Sequence changes in a minibinder against a DUF1488 domain-containing protein

The target is a DUF1488 domain-containing protein from unclassified Hyphomicrobiales.

Target sequence: MPLLTDPDSAFIRTERGVAFAMREGSTRQACLVTMEALQDMRTKYHADALETSEEEVFQARRPEIEAIARAKFDRGDLSDDGMVEVRAADIS

Starting binder sequence: MPPLTPEEQRFIELAKAVAEGDKEAFEELKRSGWLGSDRMATFQNAPVAPKSPEEAERVARRIIANRRRKQ

Modelled complex:
Amino acid sequence: MPLLTDPDSAFIRTERGVAFAMREGSTRQACLVTMEALQDMRTKYHADALETSEEEVFQARRPEIEAIARAKFDRGDLSDDGMVEVRAADIS
Amino acid sequence: MPPLTPEEQRFIELAKAVAEGDKEAFEELKRSGWLGSDRMATFQNAPVAPKSPEEAERVARRIIANRRRKQ
Repeated sequence: MPLLTDPDSAFIRTERGVAFAMREGSTRQACLVTMEALQDMRTKYHADALETSEEEVFQARRPEIEAIARAKFDRGDLSDDGMVEVRAADIS
Repeated sequence: MPPLTPEEQRFIELAKAVAEGDKEAFEELKRSGWLGSDRMATFQNAPVAPKSPEEAERVARRIIANRRRKQ
């Protein structure tokens, strides 16, 4: 069953990055994009906006981040805590 | 899925109780060390947290299944 965007668009800041929900049917699947991944995305795509926060990068790039998370979920790539983690290595 | 161990059954019951707002269960789950701090934060914050004990059980069972697969 594919991961879909959560209509509530909820996210929270955690120690290692931004945690957000996607939906597998009626179940929320927790995902995390690491601070390092967000910093790499900022460098790659937002170099002219030095003041952009990691949360702002997440919100601007959420569709791309979610596409990566969906692909990792589809292949069963979950952390020991059951999160789909989007890491710096996943940013092309 | 293979029969649950007593430890896995306790984890499921704690996750369900947390979804119902049981603060003592949350503290026990935190002390248990089953989950890291990022995952614990997702159990506390309603926008990301499981909304029902049934959802919490599905989430906990997925964590168990994923760990068994990796072992």

All structures and binding effects described here are computed, and none is measured in the laboratory.

The first variant carries D38S in helix 3. The binder's Asp38 hydrogen-bonds to target Thr14 and the backbone of Glu15 and Arg16, and forms a salt bridge with Arg16. The variant is predicted to bind worse than the starting design. Serine only grazes Arg16, probably lacking the reach and charge to sustain this network.

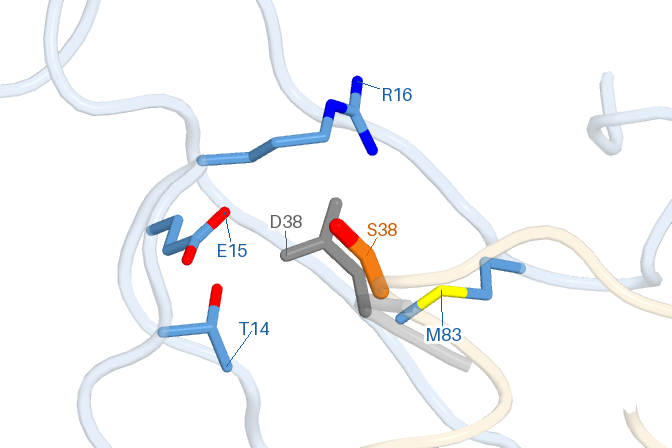
D38S, with the old side chain in gray, the new one in orange, and target Thr14, Glu15, Arg16 and Met83 in blue. Throughout, dashed lines are the polar contacts of just the one model drawn; the text follows the consensus of the predictions, so the two can differ.

R39D replaces the next binder residue, an arginine that rests against target Asp81 and Met83 and hydrogen-bonds to the Asp81 backbone. The change is predicted to be severely damaging. No reliable complex emerges, though repulsion between the new carboxylate and Asp81 is a plausible cause.

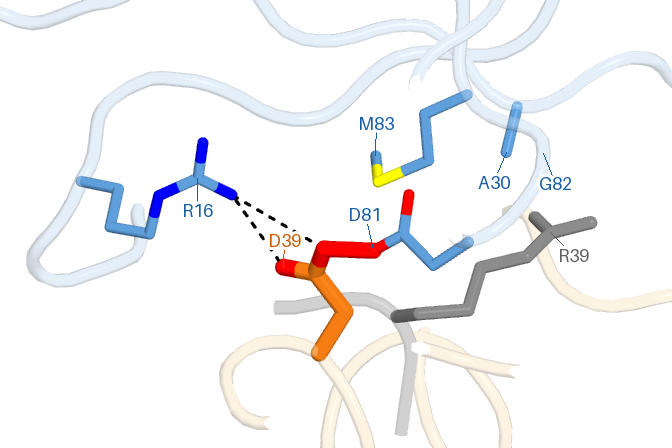
R39D, shown with target Arg16, Ala30, Asp81, Gly82 and Met83.

In helix 4, I63F alters a binder isoleucine that lies against target Asp81. It is computed to be unfavorable. Phenylalanine reaches both Asp81 and Gly82, but binder Leu35, Ser37 and Asp38 each lose a target contact, suggesting that the ring disturbs the surrounding fit.

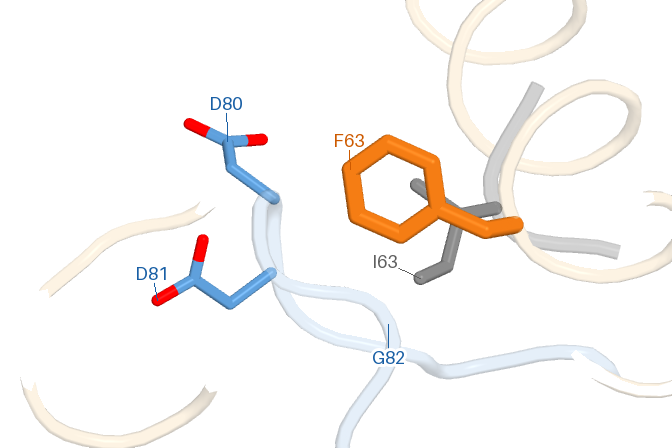
I63F beside target Asp80, Asp81 and Gly82.

The binder's Arg67 hydrogen-bonds to the backbone of target Asp80 and forms a salt bridge with Asp81. Changing it, in R67H, is expected to reduce affinity. The binder's placement becomes uncertain; a shorter, mostly neutral histidine may serve this acidic loop less well.

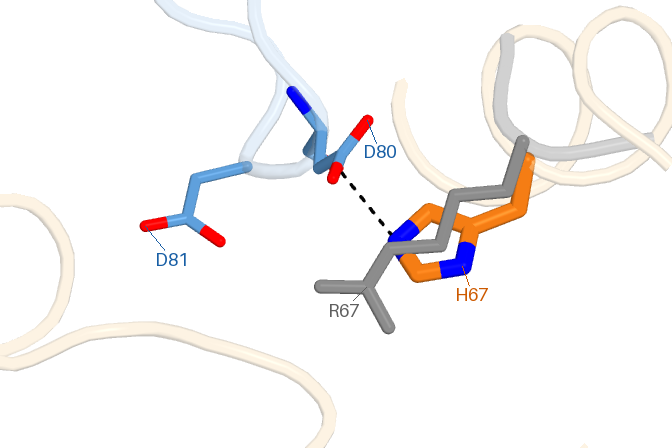
R67H with target Asp80 and Asp81.

R39V returns to the binder arginine that contacts target Asp81 and Met83. This variant is predicted to bind worse. Valine still touches both residues, but the backbone hydrogen bond disappears, as do neighboring bonds to target Glu15. A short, branched side chain probably offers too little in exchange.

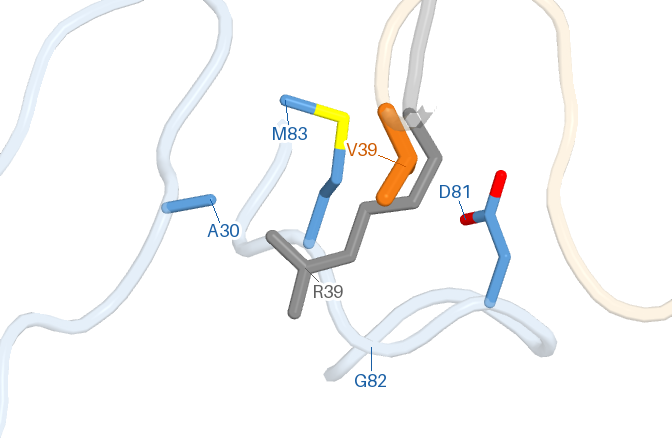
R39V near target Ala30, Asp81, Gly82 and Met83.

R39E puts glutamate in place of the same arginine, beside target Asp81 and Met83. The change is computed to be strongly unfavorable. As with aspartate, no dependable binding arrangement is found, consistent with a penalty for negative charge near Asp81.

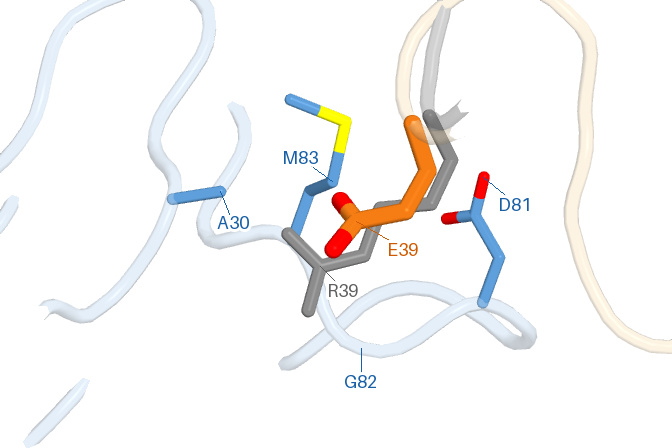
R39E near target Ala30, Asp81, Gly82 and Met83.

I63L exchanges binder Ile63, which contacts target Asp81, for its isomer. The change is predicted to be damaging. Like phenylalanine, leucine adds contact with target Gly82 while binder Leu35 loses its contact with Asp81, so isoleucine's particular shape may matter here.

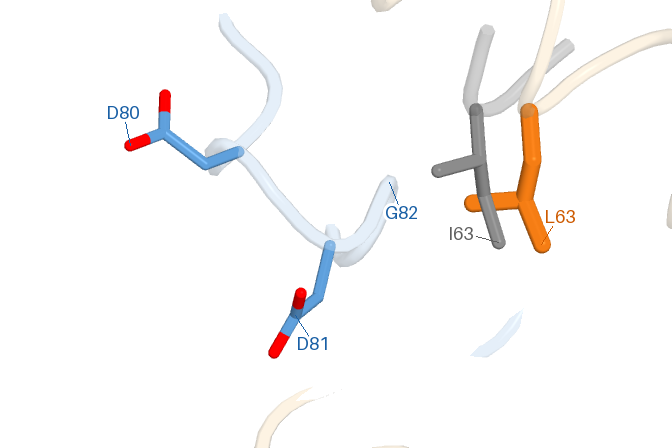
I63L beside target Asp80, Asp81 and Gly82.

R62N replaces a helix 4 arginine that forms a salt bridge with target Glu24, hydrogen-bonds to Gln29 and leans on Leu78. It is expected to enhance affinity, and this variant displaces the starting sequence as the best design so far. Asparagine only brushes Glu24, and binder Arg69 loses its bond to the target Gly76 backbone, so the contacts do not explain the gain.

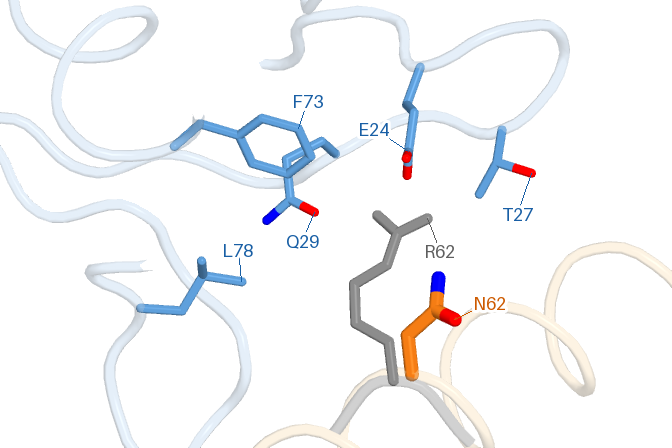
R62N with target Glu24, Thr27, Gln29, Phe73 and Leu78.

With R62N carried forward, Q44L alters a helix 3 glutamine that has no persistent target contact. The variant is predicted to bind much worse. It cannot be placed reliably on the target, and direct contacts offer no explanation; an effect on the binder's own conformation is possible.

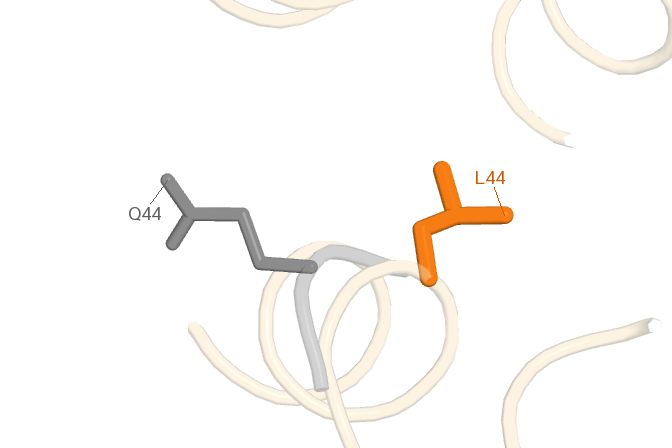
Q44L superimposed on the earlier design's pose, with no target residue near enough to draw.

S37F changes the binder serine that hydrogen-bonds to target Glu15. It is computed to be highly unfavorable. The modelled complex is too uncertain to assign contacts, but phenylalanine lacks the hydroxyl and may be too bulky for this part of helix 3.

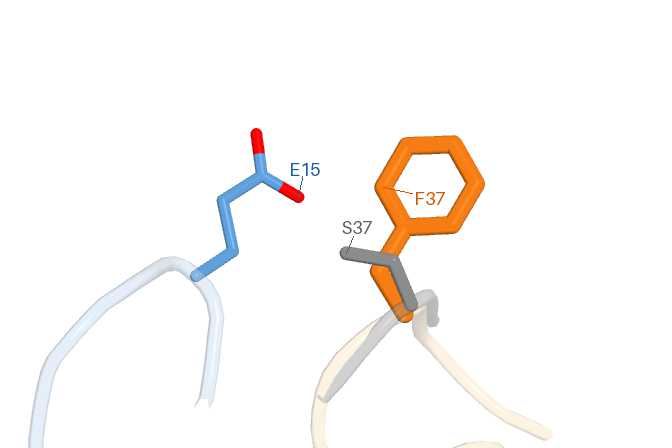
S37F next to target Glu15.

D38S is now made alongside R62N, again replacing the binder aspartate that engages target Thr14, Glu15 and Arg16. Here it is expected to reduce affinity sharply. Serine lies against Arg16 without the salt bridge or hydrogen bonds, and binder Ser37 loses its bond to Glu15. The carboxylate appears to organize this patch.

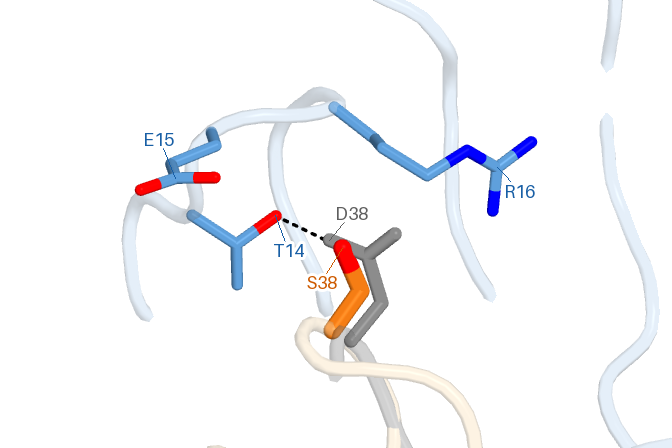
D38S in the R62N design, with target Thr14, Glu15 and Arg16.

E55K reverses the charge of a helix 4 glutamate that forms a salt bridge with target Arg28 and hydrogen-bonds to its backbone. The change is predicted to be very damaging. No well-defined complex results, perhaps because lysine repels Arg28 and cannot accept the backbone hydrogen bond.

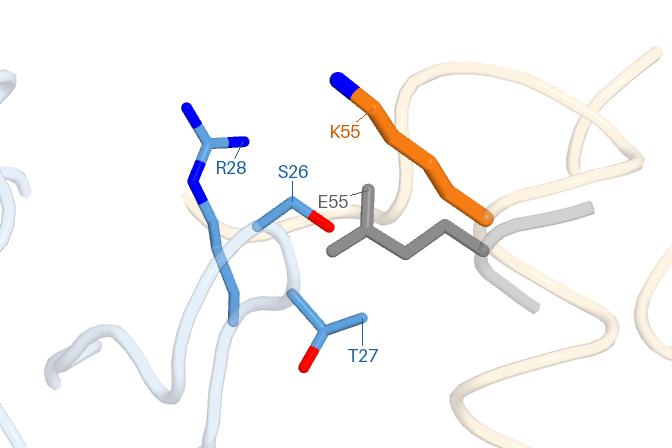
E55K with target Ser26, Thr27 and Arg28.

Near the binder's C terminus, K70G replaces a lysine that bonds to the target Leu78 backbone and pairs with Asp80. This variant is predicted to bind far worse. Glycine makes no lasting contact with the target, and its flexibility may also loosen the end of helix 4.

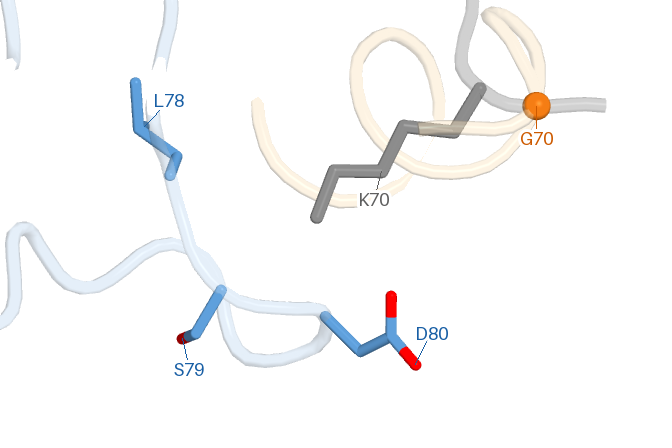
K70G with target Leu78, Ser79 and Asp80.

A46E changes a binder loop alanine that only skims target Arg28. It is computed to be unfavorable. Glutamate stays just as peripheral and forms no salt bridge with the arginine, so the contacts leave the result unexplained.

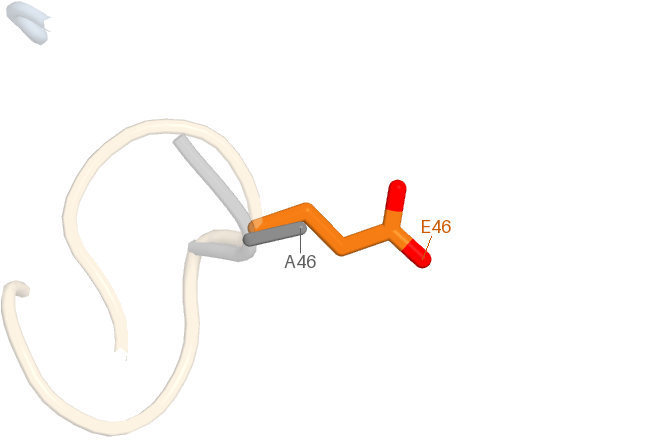
A46E, with no target residue close enough to be shown.

In the same binder loop, P50N replaces a proline that also makes only marginal contact with target Arg28. The change is expected to reduce affinity greatly. The bound arrangement is uncertain; proline's rigidity may help position its binder neighbors Val48 and Lys51 against the target.

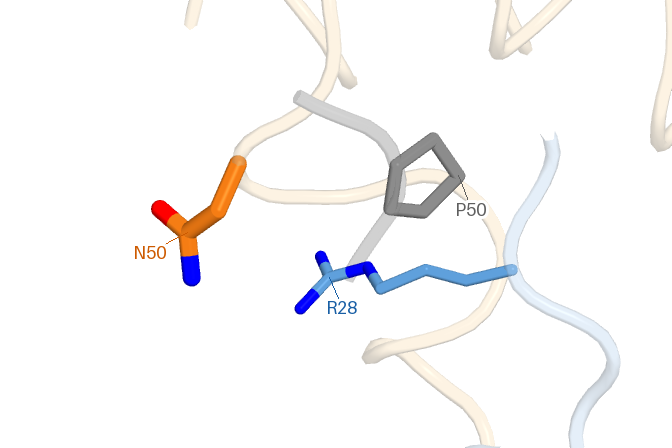
P50N overlaid on the earlier design's pose, with target Arg28.

R39M substitutes methionine for binder Arg39, which contacts target Met83 and Asp81 and bonds to the latter's backbone. The change is predicted to be highly advantageous, making R39M+R62N the best design so far. Methionine nestles against target Ala30, Asp81, Gly82 and Met83, and binder Asp38 gains contact with target Leu32, although binder Arg67 and Lys70 lose their salt bridges. A long, flexible, nonpolar side chain probably fills this partly hydrophobic site better than charged residues or the shorter valine.

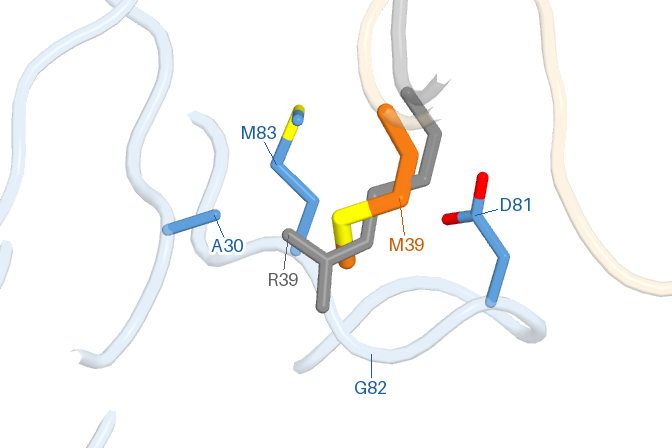
R39M near target Ala30, Asp81, Gly82 and Met83.

Made on R39M+R62N, N66Q lengthens a binder asparagine that touches target Leu78 and hydrogen-bonds to the backbone of Ser79 and Asp80. It is computed to be strongly unfavorable. Glutamine keeps the Leu78 and Ser79 contacts but loses the Asp80 bond, and binder Lys70 no longer rests against Asp80. The extra methylene likely misaligns the amide with this loop.

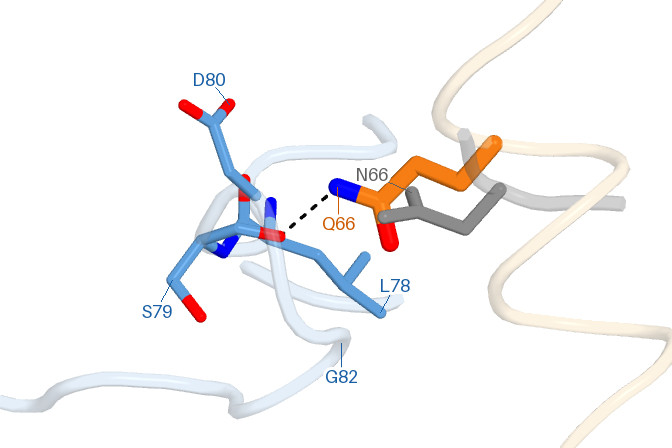
N66Q with target Leu78, Ser79, Asp80 and Gly82.

G36A adds a methyl group to a binder loop glycine whose backbone hydrogen-bonds to target Asp81. The variant is predicted to bind much worse. No trustworthy placement is obtained; the methyl may crowd Asp81, or the loop may need a conformation that glycine adopts more readily.

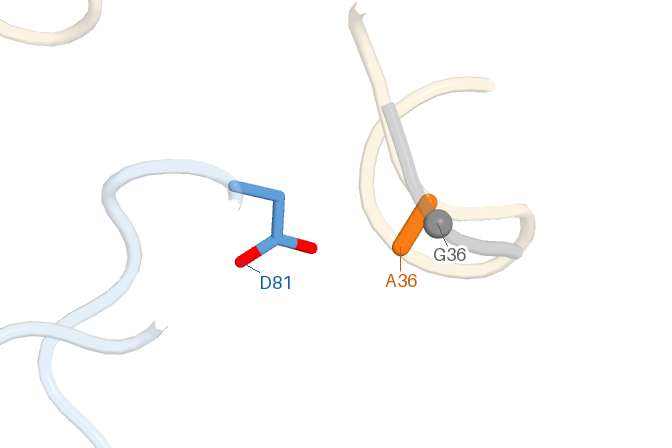
G36A next to target Asp81.

The best design overall is R39M+R62N, which is predicted to bind far better than the starting design and has a confidently modelled interface.

Final binder sequence: MPPLTPEEQRFIELAKAVAEGDKEAFEELKRSGWLGSDMMATFQNAPVAPKSPEEAERVARNIIANRRRKQ

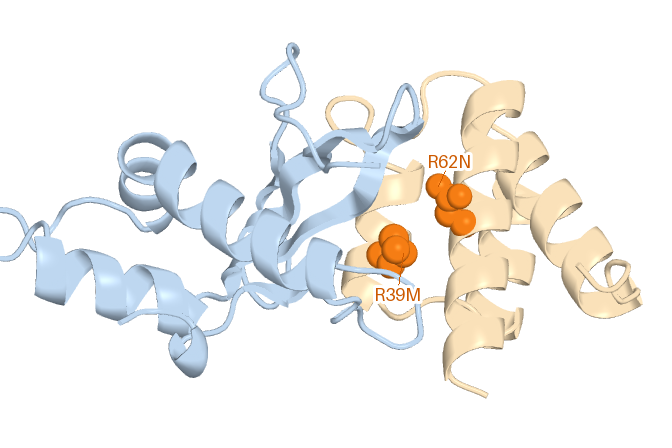
The final complex, with the target in pale blue, the binder in pale orange, and the side chains from R39M+R62N as orange spheres.

The predictions favor a binder that closely fits the target loop from Leu78 to Met83. At binder position 39 they prefer a long, nonpolar methionine reaching target Ala30 and Met83, and disfavor valine and especially acids. Around it, they favor glycine at binder position 36 and isoleucine at 63 against target Asp81, with binder Asn66, Arg67 and Lys70 hydrogen-bonding to the loop's backbone. Even conservative changes at 63 and 66 are computed to be unfavorable.

Elsewhere, the predictions favor acidic binder residues facing target arginines: Asp38 toward Arg16, and Glu55 toward Arg28. Binder Asn45, Pro47 and Val48 cover target Ile12, with Val48 also reaching Phe20, although no variant tests these positions. The computed outcomes argue for keeping binder Ser37, Gln44, Ala46 and Pro50 despite their scant contact in the final complex, and for asparagine over arginine at position 62, where a salt bridge to target Glu24 appears dispensable.